# Fitting an antibody to a charged patch on a Flexivirga protein

An arginine lies on a strand of this target, between an aspartate two places before it and a lysine two places after. That charged patch and its neighbouring loops form the site on an FAD-binding FR-type domain-containing protein from Flexivirga, whose sequence here may be just one domain.

Target: MTADAQTTLSVTVEPQGLLSRLGAQPVVRVDSREHPARWGEPVTLAVQPGDHRAKAFYRYRGSKREIAPAGRTIAVGAGEHVRLVARVDGDDGAPTLRRV

Starting antibody Fv: VH: QVQLQQSDAELVKPGASVKISCKASGYTEDYGLMHWVKQKPEQGLEWIGYIDMDFGFIKYNEKFKGKATLTADKSSSTAYMQLNSLTSEDSAVYFCKMQPPYYWGQGTTLTVSS VL: DIVMTQSQKFMSTSLGNRVSVTCKASQNVYKAVAWFQQKPGQSPKTLIYSASKRQSGVPDRFTGSGSGTDFTLTINNVQSEDLAEYFCQQSATGRYTFGGGTKLEIK

Predicted starting complex, target first:
Amino acid sequence: MTADAQTTLSVTVEPQGLLSRLGAQPVVRVDSREHPARWGEPVTLAVQPGDHRAKAFYRYRGSKREIAPAGRTIAVGAGEHVRLVARVDGDDGAPTLRRV
Amino acid sequence: QVQLQQSDAELVKPGASVKISCKASGYTEDYGLMHWVKQKPEQGLEWIGYIDMDFGFIKYNEKFKGKATLTADKSSSTAYMQLNSLTSEDSAVYFCKMQPPYYWGQGTTLTVSS
Amino acid sequence: DIVMTQSQKFMSTSLGNRVSVTCKASQNVYKAVAWFQQKPGQSPKTLIYSASKRQSGVPDRFTGSGSGTDFTLTINNVQSEDLAEYFCQQSATGRYTFGGGTKLEIK
């Protein structure tokens, strides 16, 4: 029996030192609700079992523009702890949101 | 508030195909999963599948694999459902529904007449 | 598939009364349940999601409760515009299933 019966979805936006110094703020959105994020720190949410949409991006202060958005649909099973990691400044182009 | 506007009612012959549209409009930055639901007269609601309009992930109810094909055009904020090889059993009202936010389209009536 | 059972197909009540619509899941769906209202000739409208969370714009006289297998939609102070059919739905397994519906009549 796991000690951890709560169903969770967590999203971590990989640290990006240059973007952080330039005032870029990471954002995590799950099921159309934005959640405060910090570079490298997981955003962990209790969710119901089922399908969820997760998206990560960054913004500069004072702008509404979503930069480097990466998103996916992910199924979260009952009692499962799903962890996603976003890379929003890909040197090869597209940002990513991967399950780890 | 998101509004979902579906295409007009269709009257078609058995064996044909039809493509039903669902256009999302209103104030929103993201779409959720666009679901399609079938409702026959005097019967309950039946889930067909969904499409993630932004990222293209699709899930079907096994009963509707081969019957329904879901697509989306993100640039026009429009989801589509194509129904193939129509029979009288396909006559129903078809709804699109966003999840989240949890809004429904007005429905599209499909009549397959012999 | 998870079967969602609404054992009462019809219910009658009077204005101002309190009614409860019930829904039973064939297995544990936690709180992954939504409630919809469908007025005659209209498309469904979402009232409740996650068992107890009210959708934006829904009057607070609509409340949802329950977890696991037993769920209830409660309508307080029933109004004439509440004449509708009410459906539950589970979303816990990703194979979304609906209850058979409960038609509420107002005398």
């Amino acid at each position: 029996m796991t000690a951890d019966a709560q169903t969770t979805l967590s999203v971590t936006v990989e640290p990006q030192g240059l973007l952080s110094r330039l005032g870029a703020q990471p954002v995590v959105r799950v099921d159309s609700r934005e959640h405060p994020a910090r570079w490298g720190e997981p955003v962990t949410l209790a969710v119901q079992p089922g399908d969820h949409r997760a998206k990560a991006f960054y913004r500069y202060r004072g702008s509404k523009r979503e930069i480097a958005p990466a998103g996916r649909t992910i199924a979260v099973g009952a009692g499962e702890h799903v962890r996603l990691v976003a890379r929003v400044d890909g040197d090869d182009g597209a940002p990513t949101l991967r399950r780890v | 508030q998101v509004q979902l506007q579906q295409s007009d009612a269709e009257l078609v012959k058995p064996g044909a195909s039809v493509k039903i549209s669902c256009k999302a409009s209103g104030y929103t930055e993201d779409y959720g999963l666009m679901h399609w639901v079938k409702q026959k007269p005097e019967q309950g609601l039946e889930w067909i599948g969904y499409i993630d309009m932004d990222f293209g992930f699709i899930k079907y109810n096994e009963k509707f694999k081969g019957k329904a094909t879901l697509t989306a055009d993100k640039s026009s904020s429009t989801a589509y459902m194509q129904l193939n090889s129509l029979t009288s059993e396909d006559s129903a009202v078809y709804f699109c529904k966003m999840q989240p936010p949890y809004y429904w389209g007005q429905g599209t009536t499909l009549t397959v007449s012999s | 598939d998870i079967v969602m059972t609404q054992s009462q197909k019809f219910m009658s009540t009077s204005l101002g009364n309190r009614v409860s619509v019930t829904c039973k899941a064939s297995q544990n769906v936690y709180k992954a349940v939504a409630w919809f209202q469908q007025k005659p000739g209209q498309s469904p409208k979402t009232l409740i999601y996650s068992a107890s969370k009210r959708q934006s714009g829904v009057p607070d006289r609509f409340t949802g409760s329950g977890s696991g297998t037993d769920f209830t939609l409660t309508i307080n102070n029933v109004q004439s515009e509440d004449l509708a059919e009410y459906f539950c739905q589970q979303s816990a397994t990703g194979r979304y299933t609906f209850g058979g519906g409960t038609k509420l009549e107002i005398k």

HC and LC mark the binder's heavy and light chains, each numbered sequentially rather than by an antibody scheme. Every structure and every effect on binding below came from computation, not experiment. Each candidate was made from the best design so far, the parent sequence, and compared with it.

## 1. LC S91I + LC Y96F

Relative to the parent sequence, LC S91I + LC Y96F made a far poorer predicted binder. In CDR-L3, LC Ser91 had grazed target Pro49 and Gly50, while LC Tyr96 hydrogen-bonded to target Asp51. Phenylalanine lacks the hydroxyl for that bond, but the candidate could not be placed reliably, and neither substitution can be blamed alone.

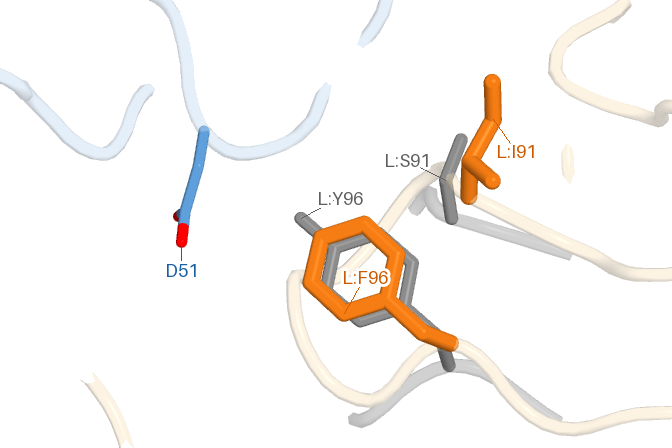
LC S91I + LC Y96F near target Asp51, with old side chains gray, new ones orange and target residues blue. The close-ups each come from a single predicted structure, whose polar contacts are dashed; only those that persist from model to model count as bonds in the text.

## 2. HC F55N + LC A32G

With HC F55N + LC A32G, predicted affinity fell sharply. HC Phe55 in CDR-H2 had rested against target Lys55, Ala70 and Gly71, and LC Ala32 in CDR-L1 had brushed target Gln48 and Pro49. Both substitutions removed nonpolar surface, a possible reason that no dependable complex emerged.

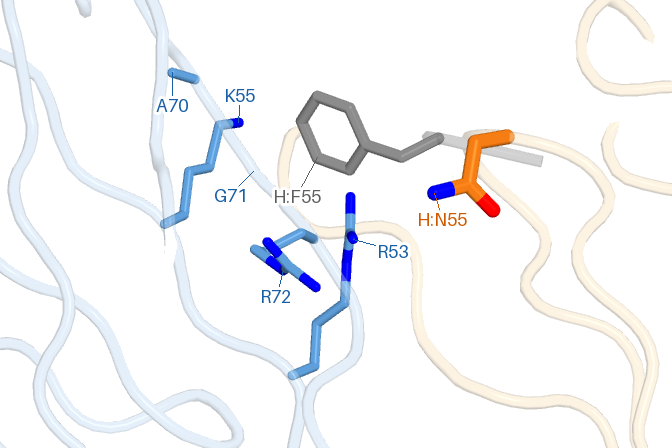
HC F55N beside target Arg53, Lys55 and Ala70 to Arg72.

## 3. LC S91G

For LC S91G, modelled binding deteriorated badly, and the binder's position became uncertain. Glycine can loosen a loop, but the serine's faint contact with target Pro49 and Gly50 did not explain so large a loss.

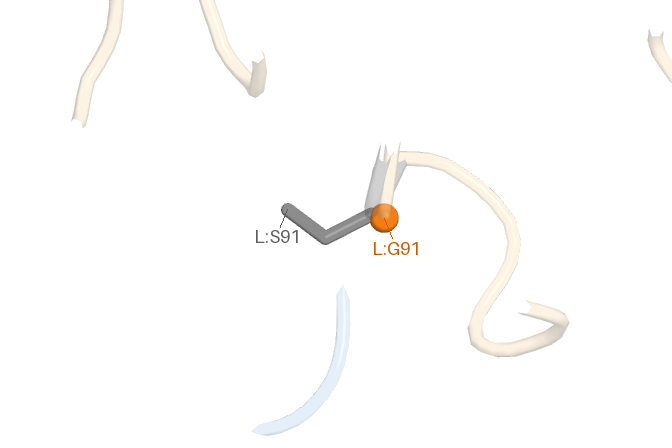
LC S91G, with no target residue close enough to draw.

## 4. HC Y31L

The computed call on HC Y31L was better, making it the parent sequence. HC Tyr31 in CDR-H1 had a backbone hydrogen bond to target Arg53, which leucine only skimmed. HC Phe55 also lost touch with target Ala70. These contacts did not account for the gain.

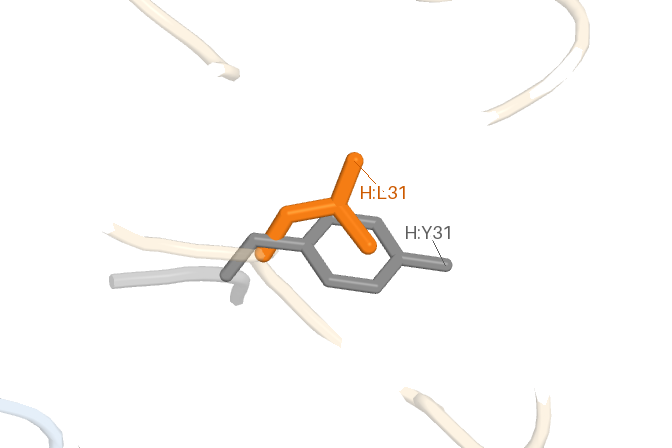
HC Y31L, with no target residue within drawing range.

## 5. HC F57Q

The HC F57Q variant brought no predicted gain or loss and was not kept. The CDR-H2 phenylalanine had leaned on target Arg72 and Thr73. Glutamine stayed against Thr73 and hydrogen-bonded to its backbone, while LC Ala32 lost a backbone bond to target Gln48. The ring appeared dispensable.

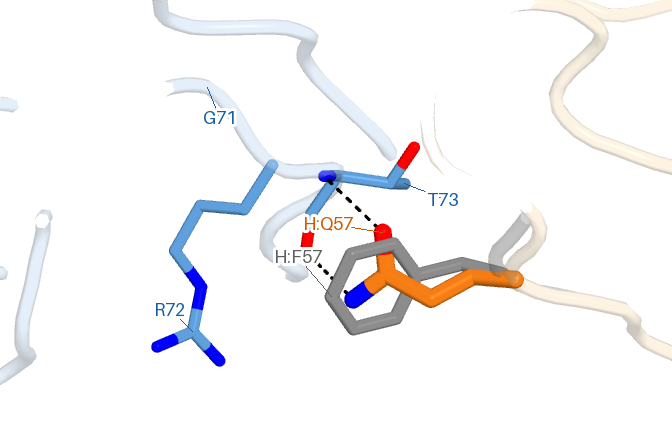
HC F57Q beside target Gly71, Arg72 and Thr73.

## 6. HC F55L + HC P100L

HC F55L + HC P100L made a much weaker predicted binder. HC Phe55 had covered target Arg53, Lys55, Gly71 and Arg72, whereas leucine held no lasting contact. HC position 100 in CDR-H3 remained marginal, near target Asp31. The binder shifted, and HC Asp54 and Phe57 lost packing too. A flat ring may suit those long basic side chains, although the proline's loss could also have mattered.

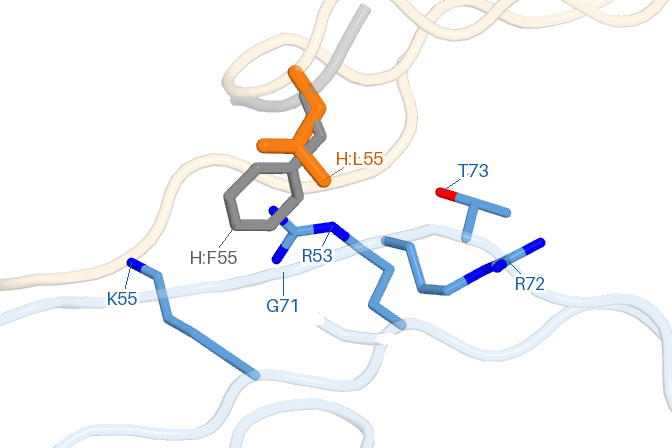
HC F55L with target Arg53, Lys55 and Gly71 to Thr73.

## 7. LC K31Y

LC K31Y neither raised nor lowered predicted affinity, so the parent sequence stood. The CDR-L1 lysine had lain against target Gln48 with a backbone hydrogen bond, while tyrosine hardly reached it. The lost contact apparently cost little.

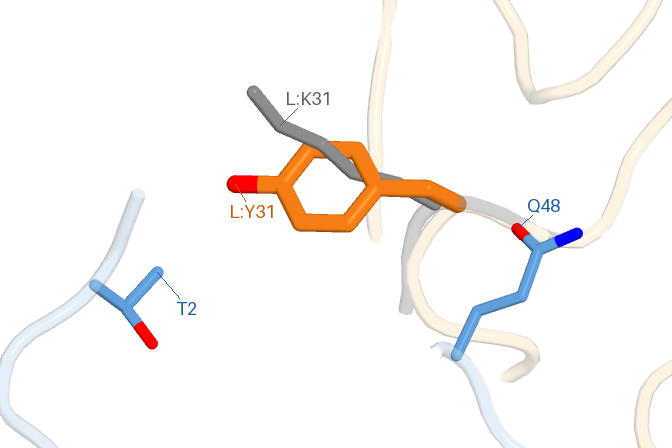
LC K31Y near target Thr2 and Gln48.

## 8. HC D30E + HC F57A + LC A32V

With HC D30E + HC F57A + LC A32V, modelled binding improved, and all were carried forward. HC Asp30 in CDR-H1 had formed salt bridges with target Arg29 and Lys55. Glutamate, a carbon longer, kept them and reached target Arg53 too. HC Ala57 gave up target Arg72 and only grazed Thr73, while LC Val32 replaced a backbone bond to target Gln48 with packing. The added salt bridge is a plausible contributor, but was not tested alone.

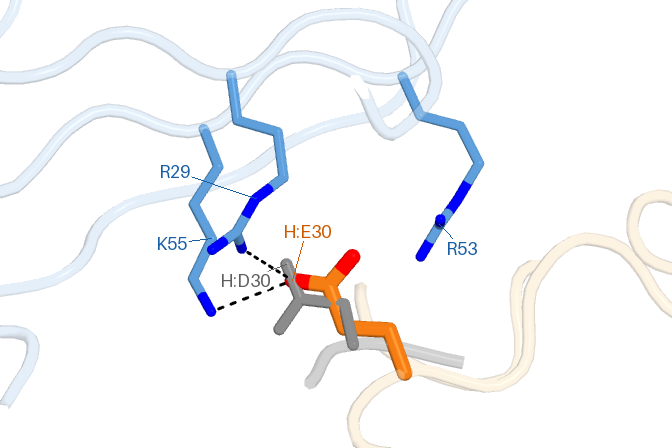
HC D30E facing target Arg29, Arg53 and Lys55.

## 9. LC Y30I + LC V32L

The computed verdict on LC Y30I + LC V32L was far worse, with no trustworthy arrangement of the complex. LC Tyr30 in CDR-L1 had lain against target Pro49 and Ala78, and LC Val32 against target Gln48. Aromatic rings pack well on proline, so losing this one may have hurt, as may the longer leucine.

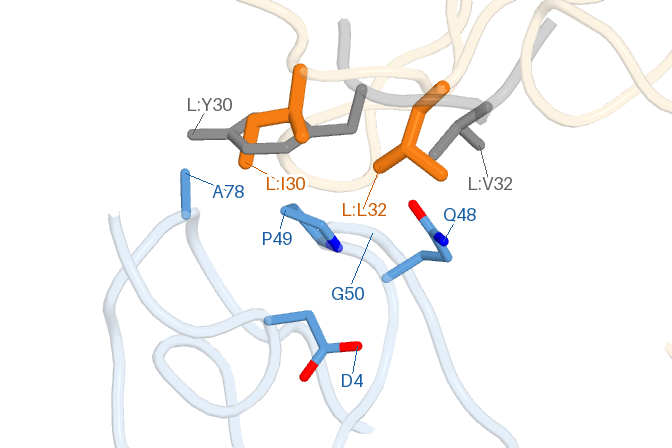
LC Y30I + LC V32L near target Gln48, Pro49, Gly50 and Ala78.

## 10. LC V32M + LC S91Y

The LC V32M + LC S91Y variant was dropped, predicted to bind much more weakly. Methionine met target Gln48 as valine had, but tyrosine lost the serine's light touch on target Pro49 and Gly50. The extra bulk may have fitted poorly, though the contacts revealed little.

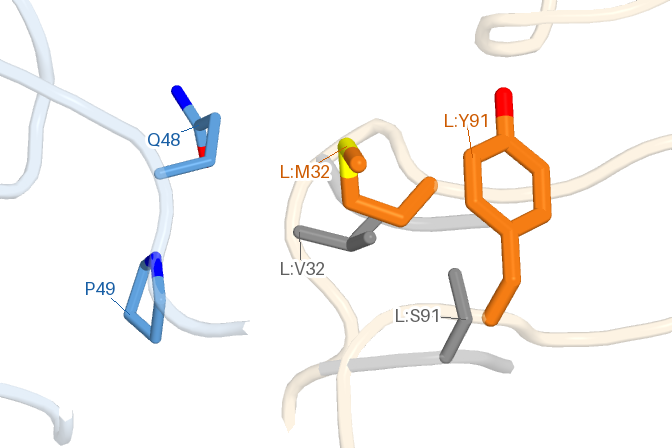
LC V32M + LC S91Y near target Gln48 and Pro49.

## 11. HC G32V + HC D54Y + LC N28I

HC G32V + HC D54Y + LC N28I produced a far poorer predicted binder that could not be positioned with confidence. HC Asp54 in CDR-H2 had a salt bridge to target Arg53, which neutral tyrosine cannot supply. HC Gly32 in CDR-H1 had skimmed the same arginine, and LC Asn28 in CDR-L1 had no stable contact. Lost charge and crowding were both possible causes.

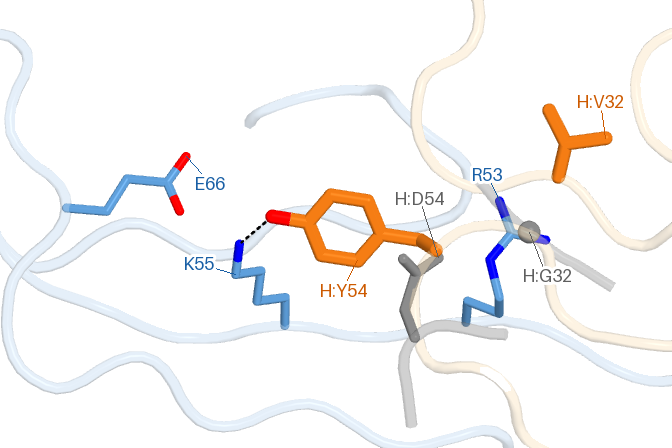
HC D54Y + HC G32V near target Arg53, Lys55 and Glu66.

## 12. HC Y50H + LC Y96F

HC Y50H + LC Y96F greatly lowered predicted affinity and left the binding geometry unresolved. HC Tyr50 in CDR-H2 and LC Tyr96 had both hydrogen-bonded to target Asp51. Histidine is shorter and phenylalanine has no donor, so the carboxylate probably lost good partners.

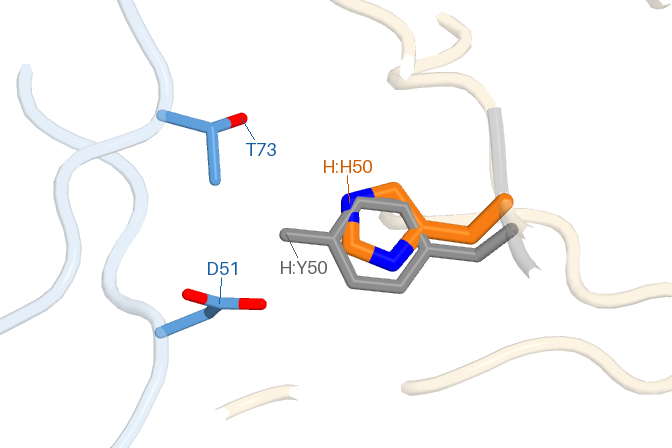
HC Y50H beside target Asp51 and Thr73.

## 13. HC L33F

Under HC L33F, modelled binding deteriorated steeply. The CDR-H1 leucine had sat against target Arg53, and phenylalanine added contact with target Asp51 and Thr73. However, the backbone hydrogen bond between LC Ala92 and target Gly50 disappeared. The larger ring may have wedged the surfaces apart.

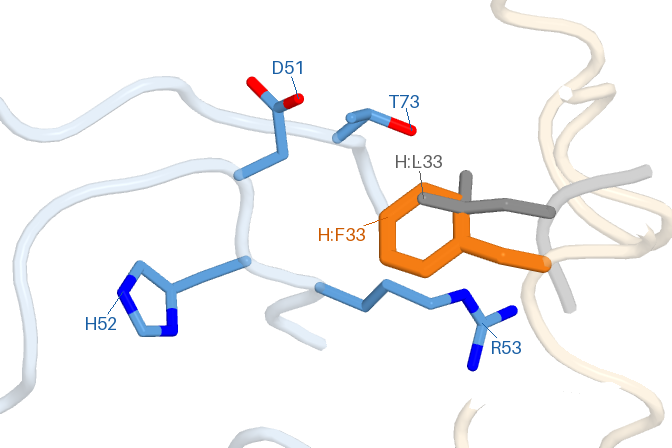
HC L33F among target Asp51, His52, Arg53 and Thr73.

## 14. LC S91G

On this parent sequence, the computed call on LC S91G was no difference, and serine stayed. Glycine brushed target Pro49 and Gly50 just as serine had. HC Leu31 gained a backbone bond to target Arg53, and HC Glu29 no longer sat near the like-charged target Glu66. The contrast with candidate 3 suggests that this substitution's effect depended on the surrounding sequence.

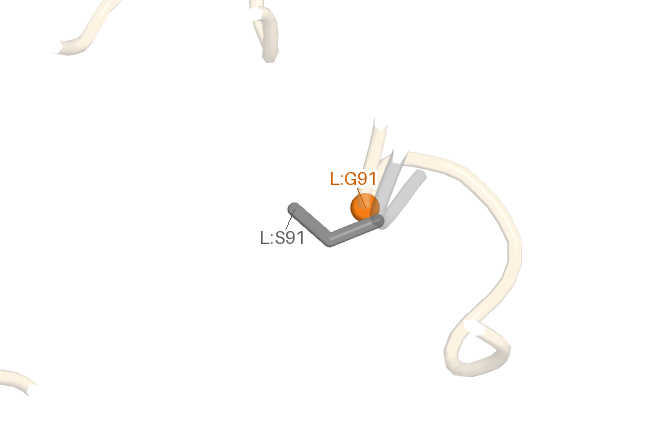
LC S91G, with no target residue near enough to show.

## 15. HC G32D + HC D54Q + LC V32S

The HC G32D + HC D54Q + LC V32S variant was set aside, with far worse predicted binding and no reliable placement. Glutamine removed the charge that paired HC Asp54 with target Arg53, and a new acid at HC position 32 did not rescue the design. Serine also offered less nonpolar surface to target Gln48. Their separate effects remained unknown.

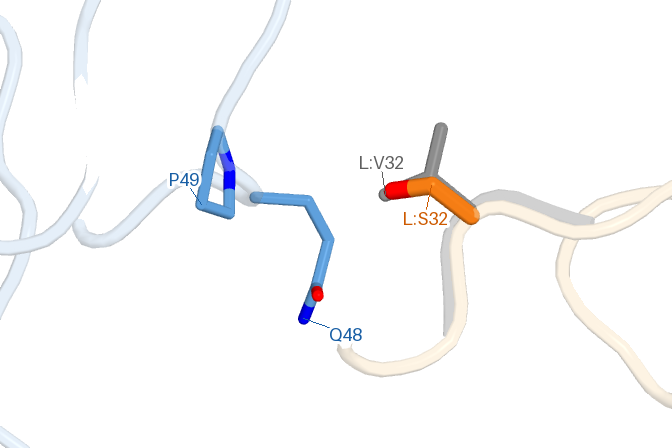
LC V32S near target Gln48 and Pro49, with the variant laid onto the earlier design's pose.

## 16. HC P100E + LC K31N

HC P100E + LC K31N made a better predicted binder and became the parent sequence. HC Glu100 only skirted target Asp31 and Ser32, much as proline had skirted Ser32. LC Asn31 hydrogen-bonded to target Gln48 in place of lysine's backbone bond, and LC Ser50 in CDR-L2 gained a bond to it too. Amides both donate and accept hydrogen bonds, so this network may have helped, though neither substitution was isolated.

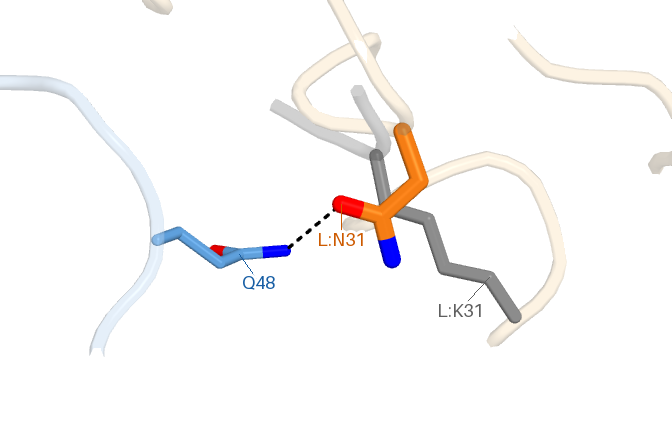
LC K31N beside target Gln48.

## What this target wants

The best design carried HC D30E + Y31L + F57A + P100E and LC K31N + A32V. Its interface was modelled confidently, and its predicted binding was far better than at the start.

Final sequence: VH: QVQLQQSDAELVKPGASVKISCKASGYTEELGLMHWVKQKPEQGLEWIGYIDMDFGAIKYNEKFKGKATLTADKSSSTAYMQLNSLTSEDSAVYFCKMQEPYYWGQGTTLTVSS VL: DIVMTQSQKFMSTSLGNRVSVTCKASQNVYNVVAWFQQKPGQSPKTLIYSASKRQSGVPDRFTGSGSGTDFTLTINNVQSEDLAEYFCQQSATGRYTFGGGTKLEIK

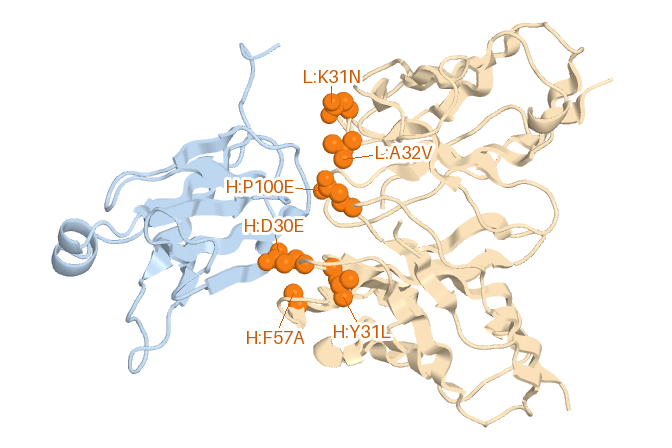
The final complex, with the target pale blue, the binder pale orange and side chains that differ from the start as orange spheres.

The predictions favor acids around target Arg53: HC Asp52, Asp54 and Glu30, the last also reaching target Arg29 and Lys55. Beside them, they favor a flat ring at HC 55 and a modest hydrophobic leucine at HC 33. Target Asp51 is served by the hydroxyls of HC Tyr50 and LC Tyr96 and the charge of HC Lys59.

Along the target's Gln48 to Gly50 loop, the favored arrangement has an aromatic LC Tyr30, a compact LC Val32, polar LC Asn31 and Ser50, and a backbone bond from LC Ala92. HC 57 and LC 31 tolerate varied side chains.

The models argue against enlarging HC 33 and, less firmly because those substitutions came in groups, against bulk at LC 91 or HC 32, neutralizing HC Asp54, or replacing HC Phe55 and the contacting tyrosines.